# Interface replacements in a nanobody against the microcin-D immunity protein

The target was the microcin-D immunity protein of Enterobacteriaceae.

Target sequence: MSIKLIDLARQLVSSKISADDFENQFFKSWRDEGKSGQLAKDSKDIGDCAAEIFILADCYTPDSVRRESELDADGLRKEVKATLEKFHLL

Starting nanobody sequence: EVQLVESGGGLVQPGGSLRLSCAASGFTISKYWMSWVRQAPGKGLEWIGRIYLGGRTAYNPSLKSLVTISRDNSKNTLYLQMNSLRAEDTATYYCARISLYYLEPDYWGQGTTVTVSS

Backbone model:
Amino acid sequence: MSIKLIDLARQLVSSKISADDFENQFFKSWRDEGKSGQLAKDSKDIGDCAAEIFILADCYTPDSVRRESELDADGLRKEVKATLEKFHLL
Amino acid sequence: EVQLVESGGGLVQPGGSLRLSCAASGFTISKYWMSWVRQAPGKGLEWIGRIYLGGRTAYNPSLKSLVTISRDNSKNTLYLQMNSLRAEDTATYYCARISLYYLEPDYWGQGTTVTVSS
């Protein structure tokens, strides 16, 4: 169940975890849910939300030199917040 | 059908440079994490690095200064640039597609062999 992934995203938005910790924990939880089959059991809305957040985490970099498509911590937080709002999961 | 075909290996002098290619077919390379891995004779697999969906890369810290991963989405091809090669870089080099569902390799190429010898 991807509620753990959504909860990690909420913690990021409320600054309870850093962007680096979020990236590490989000991909780890994604992998664990994929291996257990939990990722496939999500409702369409939760699954779609988690998939959009995956793309945002993929674009995050802690490096000060970034490509145009990459996000810093503030950008990641803003985009994740917007995604949670879009799916009414904030 | 998913295929990964590595090329560009061969014999190279110490201190030399080499660029390996991995031609992908049956899928769009930018929709998966892609990875390079090598295996020296008689040794286990050694992870070299990965390229993410957006083009960001991450590397094995011990190899970071020696290698660069890139891709050309118009050619559906992954590259590994290697510089300042040493005898210990002699290995078979593989590209792998990473399943986004499991975040683990699901398809491997046949490998291309690099021999660094004077």

All structures and binding outcomes described here were predicted by computation, and none was measured experimentally.

## Y52W

In the starting design, which served as the first template, CDR2 residue Tyr52 lay against target Asp58. Tryptophan in its place gave a poorer predicted binder. No reliable complex was obtained, possibly because the larger indole ring did not fit beside Asp58.

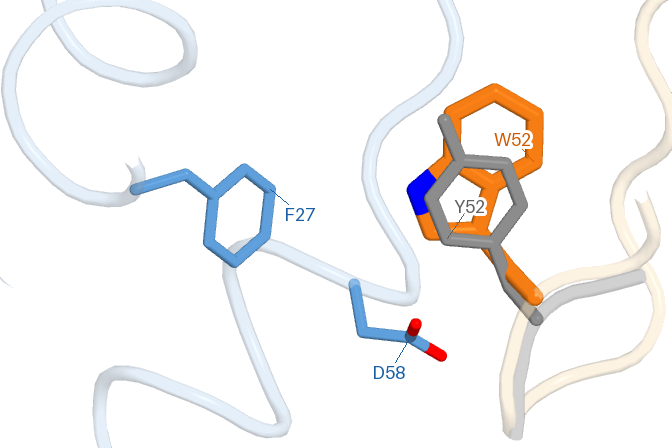
Y52W is shown with the old side chain in gray, the new one in orange, and target Phe27 and Asp58 in blue. Here and below, any dashes link polar atoms that lie close in one sampled model; the text follows the consensus of the predictions, so the two can differ.

## Y52S

The same tyrosine, resting on target Asp58, was changed to serine. This variant was also a poorer predicted binder and could not be placed with confidence. With both a larger and a smaller residue disfavored, the site appeared to suit a ring of tyrosine's size.

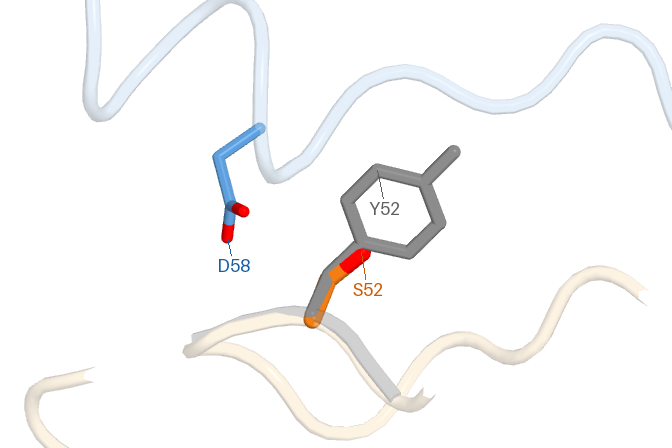
Y52S is laid onto the template's pose beside target Asp58.

## Y101A

CDR3 residue Tyr101 contacted target Gly34 and Leu39 and hydrogen-bonded to the backbone of Ala40. The alanine variant was about as good a predicted binder as the template, which was kept. Ala101 only grazed target Trp30, Gly34 and Leu39, suggesting that the tyrosine's contacts contributed little overall.

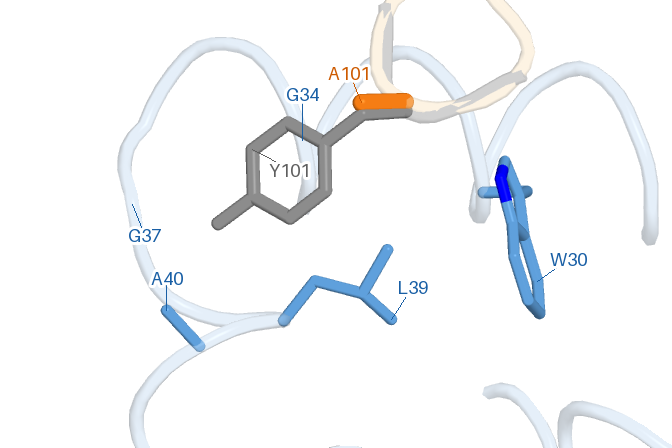
Y101A is shown with target Trp30, Gly34, Leu39 and Ala40.

## Y101I

Isoleucine replaced the same tyrosine, removing the ring that met target Gly34 and Leu39 and the hydroxyl that reached Ala40. Predicted binding was essentially unchanged, and the template stayed. Ile101 rested on target Gly34, while binder Leu100 lost its packing against target Phe54. An aromatic side chain again seemed dispensable at position 101.

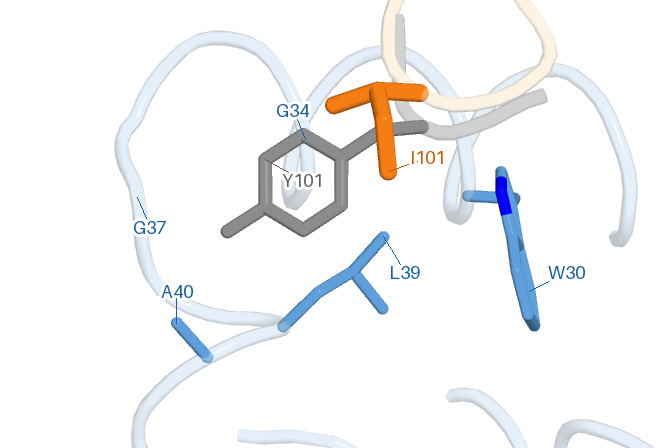
Y101I appears alongside target Trp30, Gly34, Leu39 and Ala40.

## E104Q

Glu104 in CDR3 lay against target Lys35 and formed a salt bridge with it. Glutamine made the nanobody a much poorer predicted binder, with no dependable pose. Because glutamine has nearly the same shape but is neutral, loss of the negative charge was the likely cause.

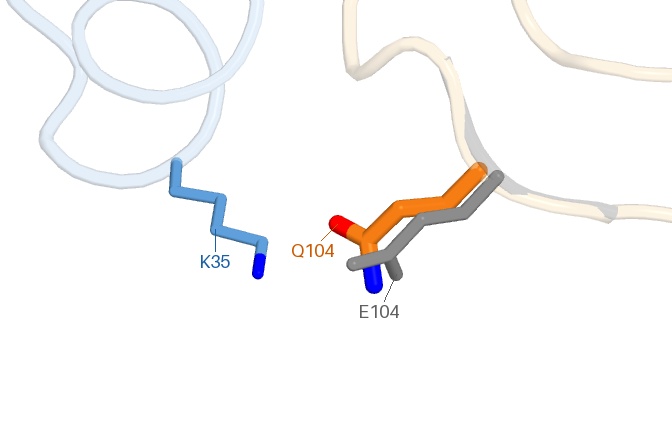
E104Q is shown next to target Lys35.

## R56K

CDR2 residue Arg56 formed a salt bridge with target Glu23 and a hydrogen bond to the backbone of Tyr60. The lysine variant was a better predicted binder and became the template. Lys56 kept these interactions, added a hydrogen bond to the backbone of target Ala57 and settled against Asp58. Its compact ammonium group probably fitted among the backbone carbonyls better than the broad guanidinium group, while preserving the charge.

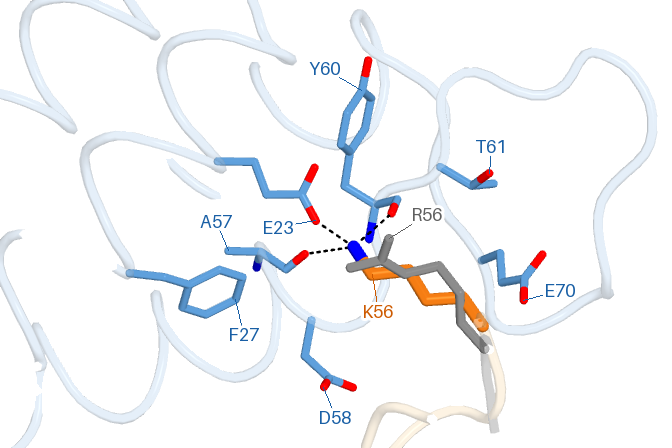
R56K is shown among target residues including Glu23, Ala57, Asp58 and Tyr60.

## L103I

In the new template, CDR3 residue Leu103 sat among target Phe27, Trp30, Arg31 and Phe54, with its backbone hydrogen-bonded to Arg31. Replacement with isoleucine produced a much poorer predicted binder. Ile103 lost the Phe54 contact and the hydrogen bond, and binder Glu104 no longer packed against target Lys35. Branching closer to the backbone probably kept the side chain from filling this largely aromatic pocket.

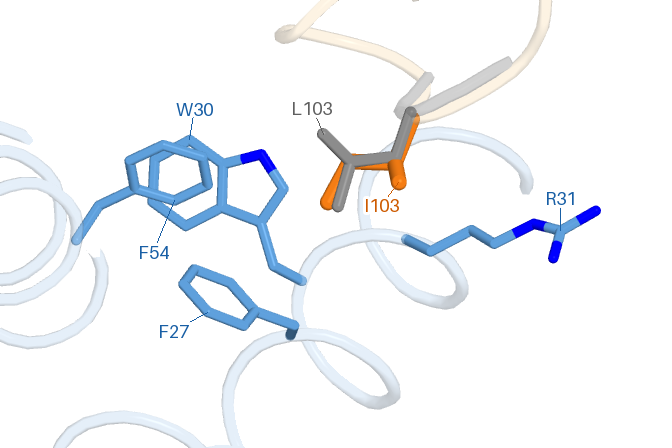
L103I is shown with target Phe27, Trp30, Arg31 and Phe54.

## G54H

Gly54 in CDR2 hydrogen-bonded to target Asp58 through its backbone. With histidine there, the nanobody was neither a better nor a poorer predicted binder, and glycine was retained. His54 kept that bond, added hydrogen bonds from its backbone to target Arg67 and from its side chain to Asp58, and touched Cys59. The extra contacts did not explain the unchanged outcome.

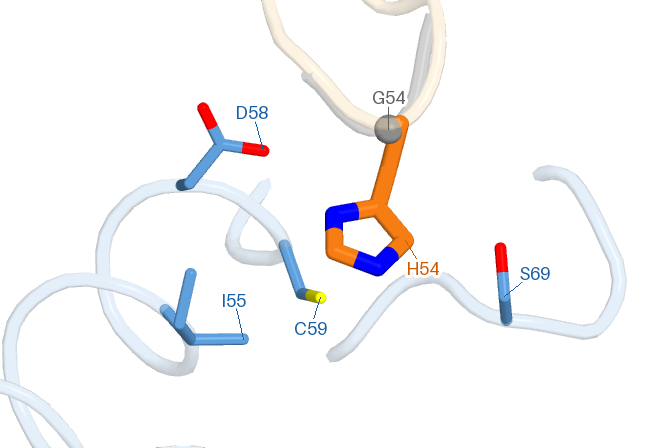
G54H appears with target Ile55, Asp58, Cys59 and Ser69.

## L100N

CDR3 residue Leu100 leaned on target Phe54, and its backbone hydrogen-bonded to target Trp30. The asparagine variant was a far poorer predicted binder, and its position on the target was uncertain. A polar amide is costly to remove from water and was probably a poor partner for the phenyl ring.

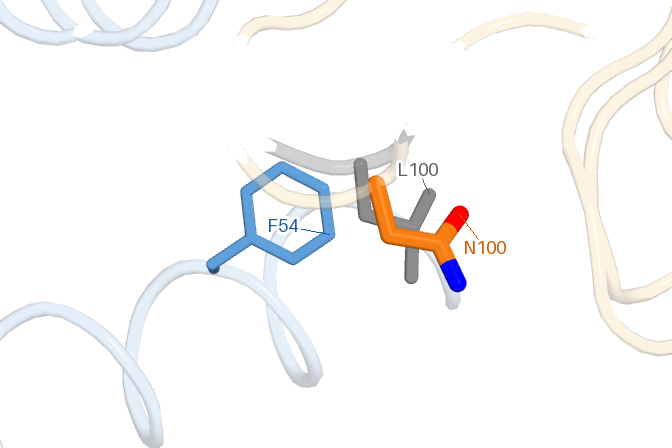
L100N is shown beside target Phe54.

## K56V

Binder Lys56 paired with target Glu23, hydrogen-bonded to the backbones of Ala57 and Tyr60, and lay along Asp58. A much poorer predicted binder resulted when valine took its place. No reliable pose emerged. Short and uncharged, valine presumably could not supply the polar interactions that both lysine and arginine had made.

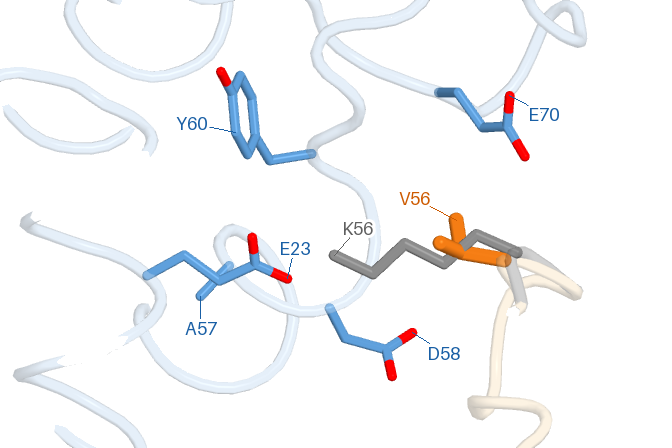
K56V is laid onto the template's pose near target Glu23, Ala57, Asp58 and Tyr60.

## Y102R

Tyr102 in CDR3 covered Gly34 and Lys35 on a target helix. Arginine gave a comparable predicted binder and was not carried forward. Arg102 contacted the same residues, suggesting that its long side chain could stand in for the ring despite the added positive charge.

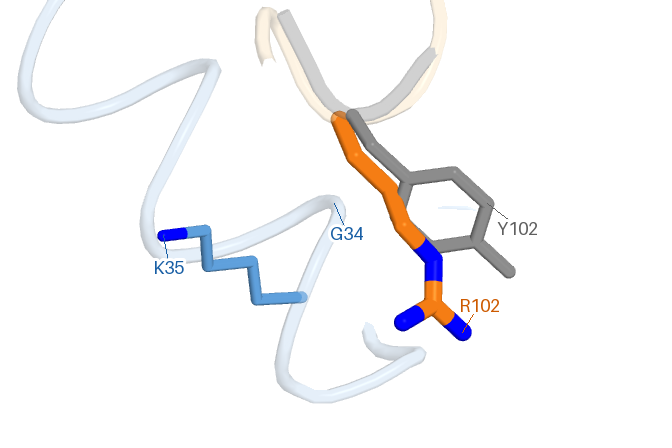
Y102R is shown with target Gly34 and Lys35.

## L53H

CDR2 residue Leu53 pressed against target Asp58 and also hydrogen-bonded to it through the backbone. The histidine replacement yielded a far poorer predicted binder, for which no confident complex was found. The flat, more polar ring may have disturbed the seating of the loop around Asp58.

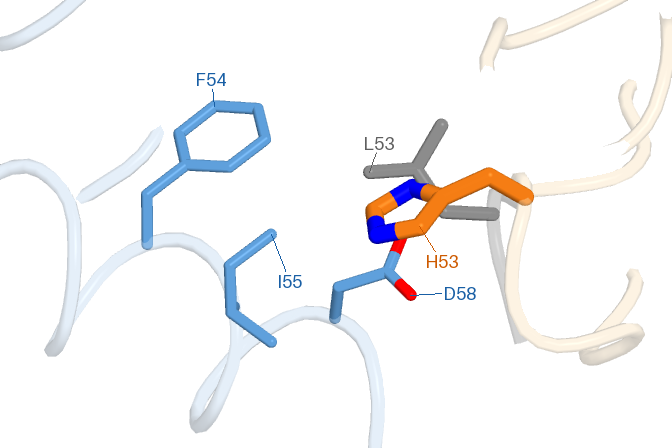
L53H is laid onto the template's pose with target Phe54, Ile55 and Asp58.

## Y101P

Proline replaced binder Tyr101, which touched target Gly34 and Leu39 and bonded to the Ala40 backbone. This variant was a much poorer predicted binder and lacked a trustworthy pose. Since alanine and isoleucine had been tolerated, loss of the tyrosine was an unlikely explanation. More probably, proline's restricted backbone and missing amide hydrogen distorted CDR3.

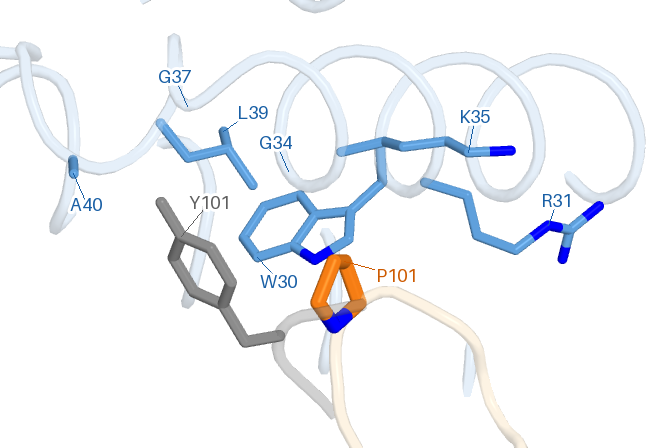
Y101P is shown among target residues including Trp30, Gly34, Leu39 and Ala40.

## L100K

Binder Leu100, which met target Phe54 through its side chain and Trp30 through its backbone, was changed to lysine. The result was a far poorer predicted binder that could not be reliably positioned. Together with the asparagine variant, this pointed to a need for a nonpolar side chain beside Phe54.

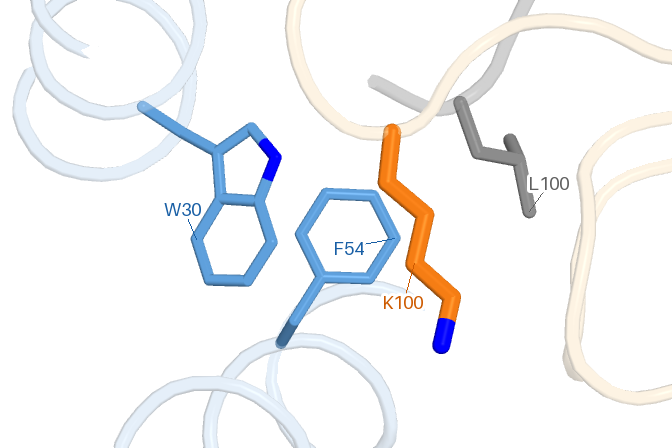
L100K appears with target Trp30 and Phe54.

## Y102I

Isoleucine was substituted for binder Tyr102, which lay over target Gly34 and Lys35. This made a better predicted binder, and the template now carried both R56K and Y102I. Ile102 touched the same target residues, but binder Tyr101 gained packing against target Ala40, and binder Glu104 gained a salt bridge to target Arg31. The benefit may therefore have been indirect, with the compact, branched residue helping its neighbors settle onto the target.

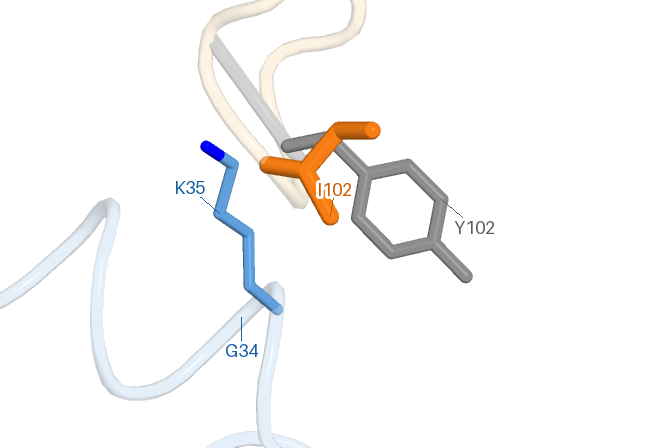
Y102I is shown beside target Gly34 and Lys35.

## E104A

Binder Glu104 now formed salt bridges with target Arg31 and Lys35 and rested against the latter. Shortening it to alanine gave a much poorer predicted binder with no well-defined pose. As with glutamine, the likely cause was removal of the carboxylate facing this basic patch.

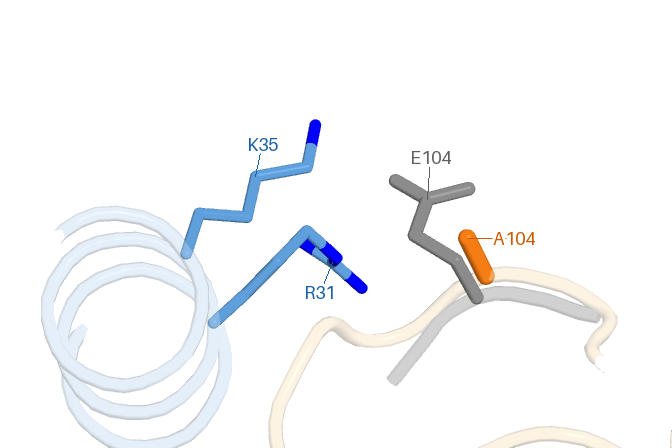
E104A is laid onto the template's pose with target Arg31 and Lys35.

## G55D

Gly55 in CDR2 made only glancing contact with target Arg67 and Glu70. The aspartate variant was a far poorer predicted binder. Asp55 merely brushed Arg67, and contacts were lost elsewhere: binder Lys56 and Tyr101 no longer packed against target Asp58 and Ala40, respectively, and binder Glu104 lost its salt bridge to target Arg31. The turn may have needed glycine's flexibility, or nearby acidic target residues may have repelled the new charge.

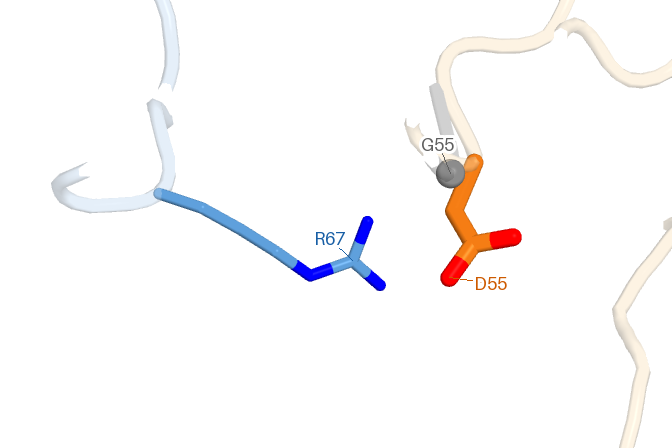
G55D is shown next to target Arg67.

## G54S

Serine replaced binder Gly54, whose backbone hydrogen-bonded to target Asp58. The variant was a better predicted binder and was adopted as the template. Ser54 kept that bond, added hydrogen bonds to the backbone and side chain of Asp58, and fitted against target Asp58 and Cys59. Binder Lys56 also gained packing against target Tyr60. Histidine had bonded to Asp58 without benefit in an earlier template, so the advantage probably lay in the close fit of a small hydroxyl that also reached the target backbone.

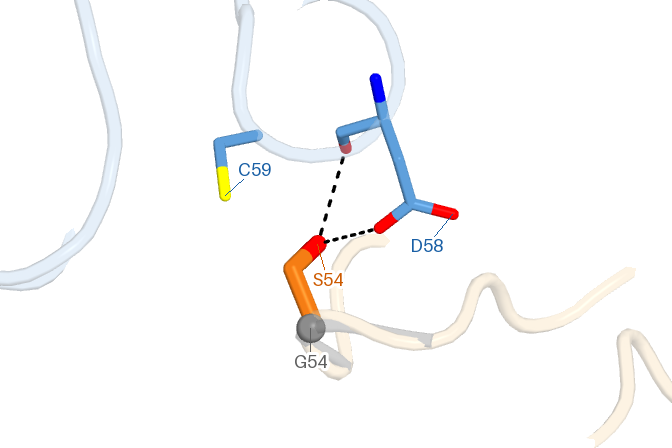
G54S is shown with target Asp58 and Cys59.

## The design with G54S, R56K and Y102I

The best design of the series combined G54S, R56K and Y102I. It was a far better predicted binder than the starting nanobody, and its interface was modelled with confidence.

Final nanobody sequence: EVQLVESGGGLVQPGGSLRLSCAASGFTISKYWMSWVRQAPGKGLEWIGRIYLSGKTAYNPSLKSLVTISRDNSKNTLYLQMNSLRAEDTATYYCARISLYILEPDYWGQGTTVTVSS

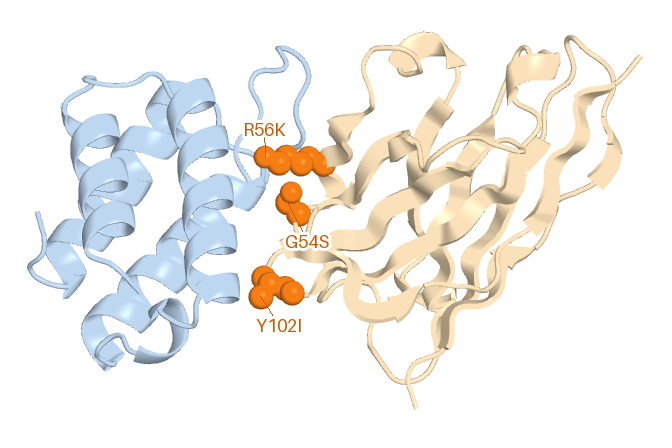
The whole final complex is shown with the target in pale blue, the binder in pale orange, and the side chains that differ from the start as orange spheres.

## What the predictions favored

In CDR2, the predictions favored a close fit around target Asp58, with tyrosine at binder position 52, leucine at 53, a small hydroxyl side chain at 54 and glycine at 55. Position 56 called for a positive charge facing target Glu23, with lysine preferred to arginine. CDR1 residue Trp33 also bonded to target Asp58 and contacted Phe27 and Phe54, but it was never varied.

In CDR3, they favored leucines at 100 and 103 against the target's aromatic patch of Phe27, Trp30 and Phe54, and glutamate at 104 opposite target Arg31 and Lys35. Binder positions 101 and 102 were more permissive, with isoleucine the best residue tried at 102.

The predictions argued against a much larger or smaller residue at binder position 52, histidine at 53, aspartate at 55, polar residues at 100, proline at 101, branching near the backbone at 103, and loss of the charge at either 56 or 104.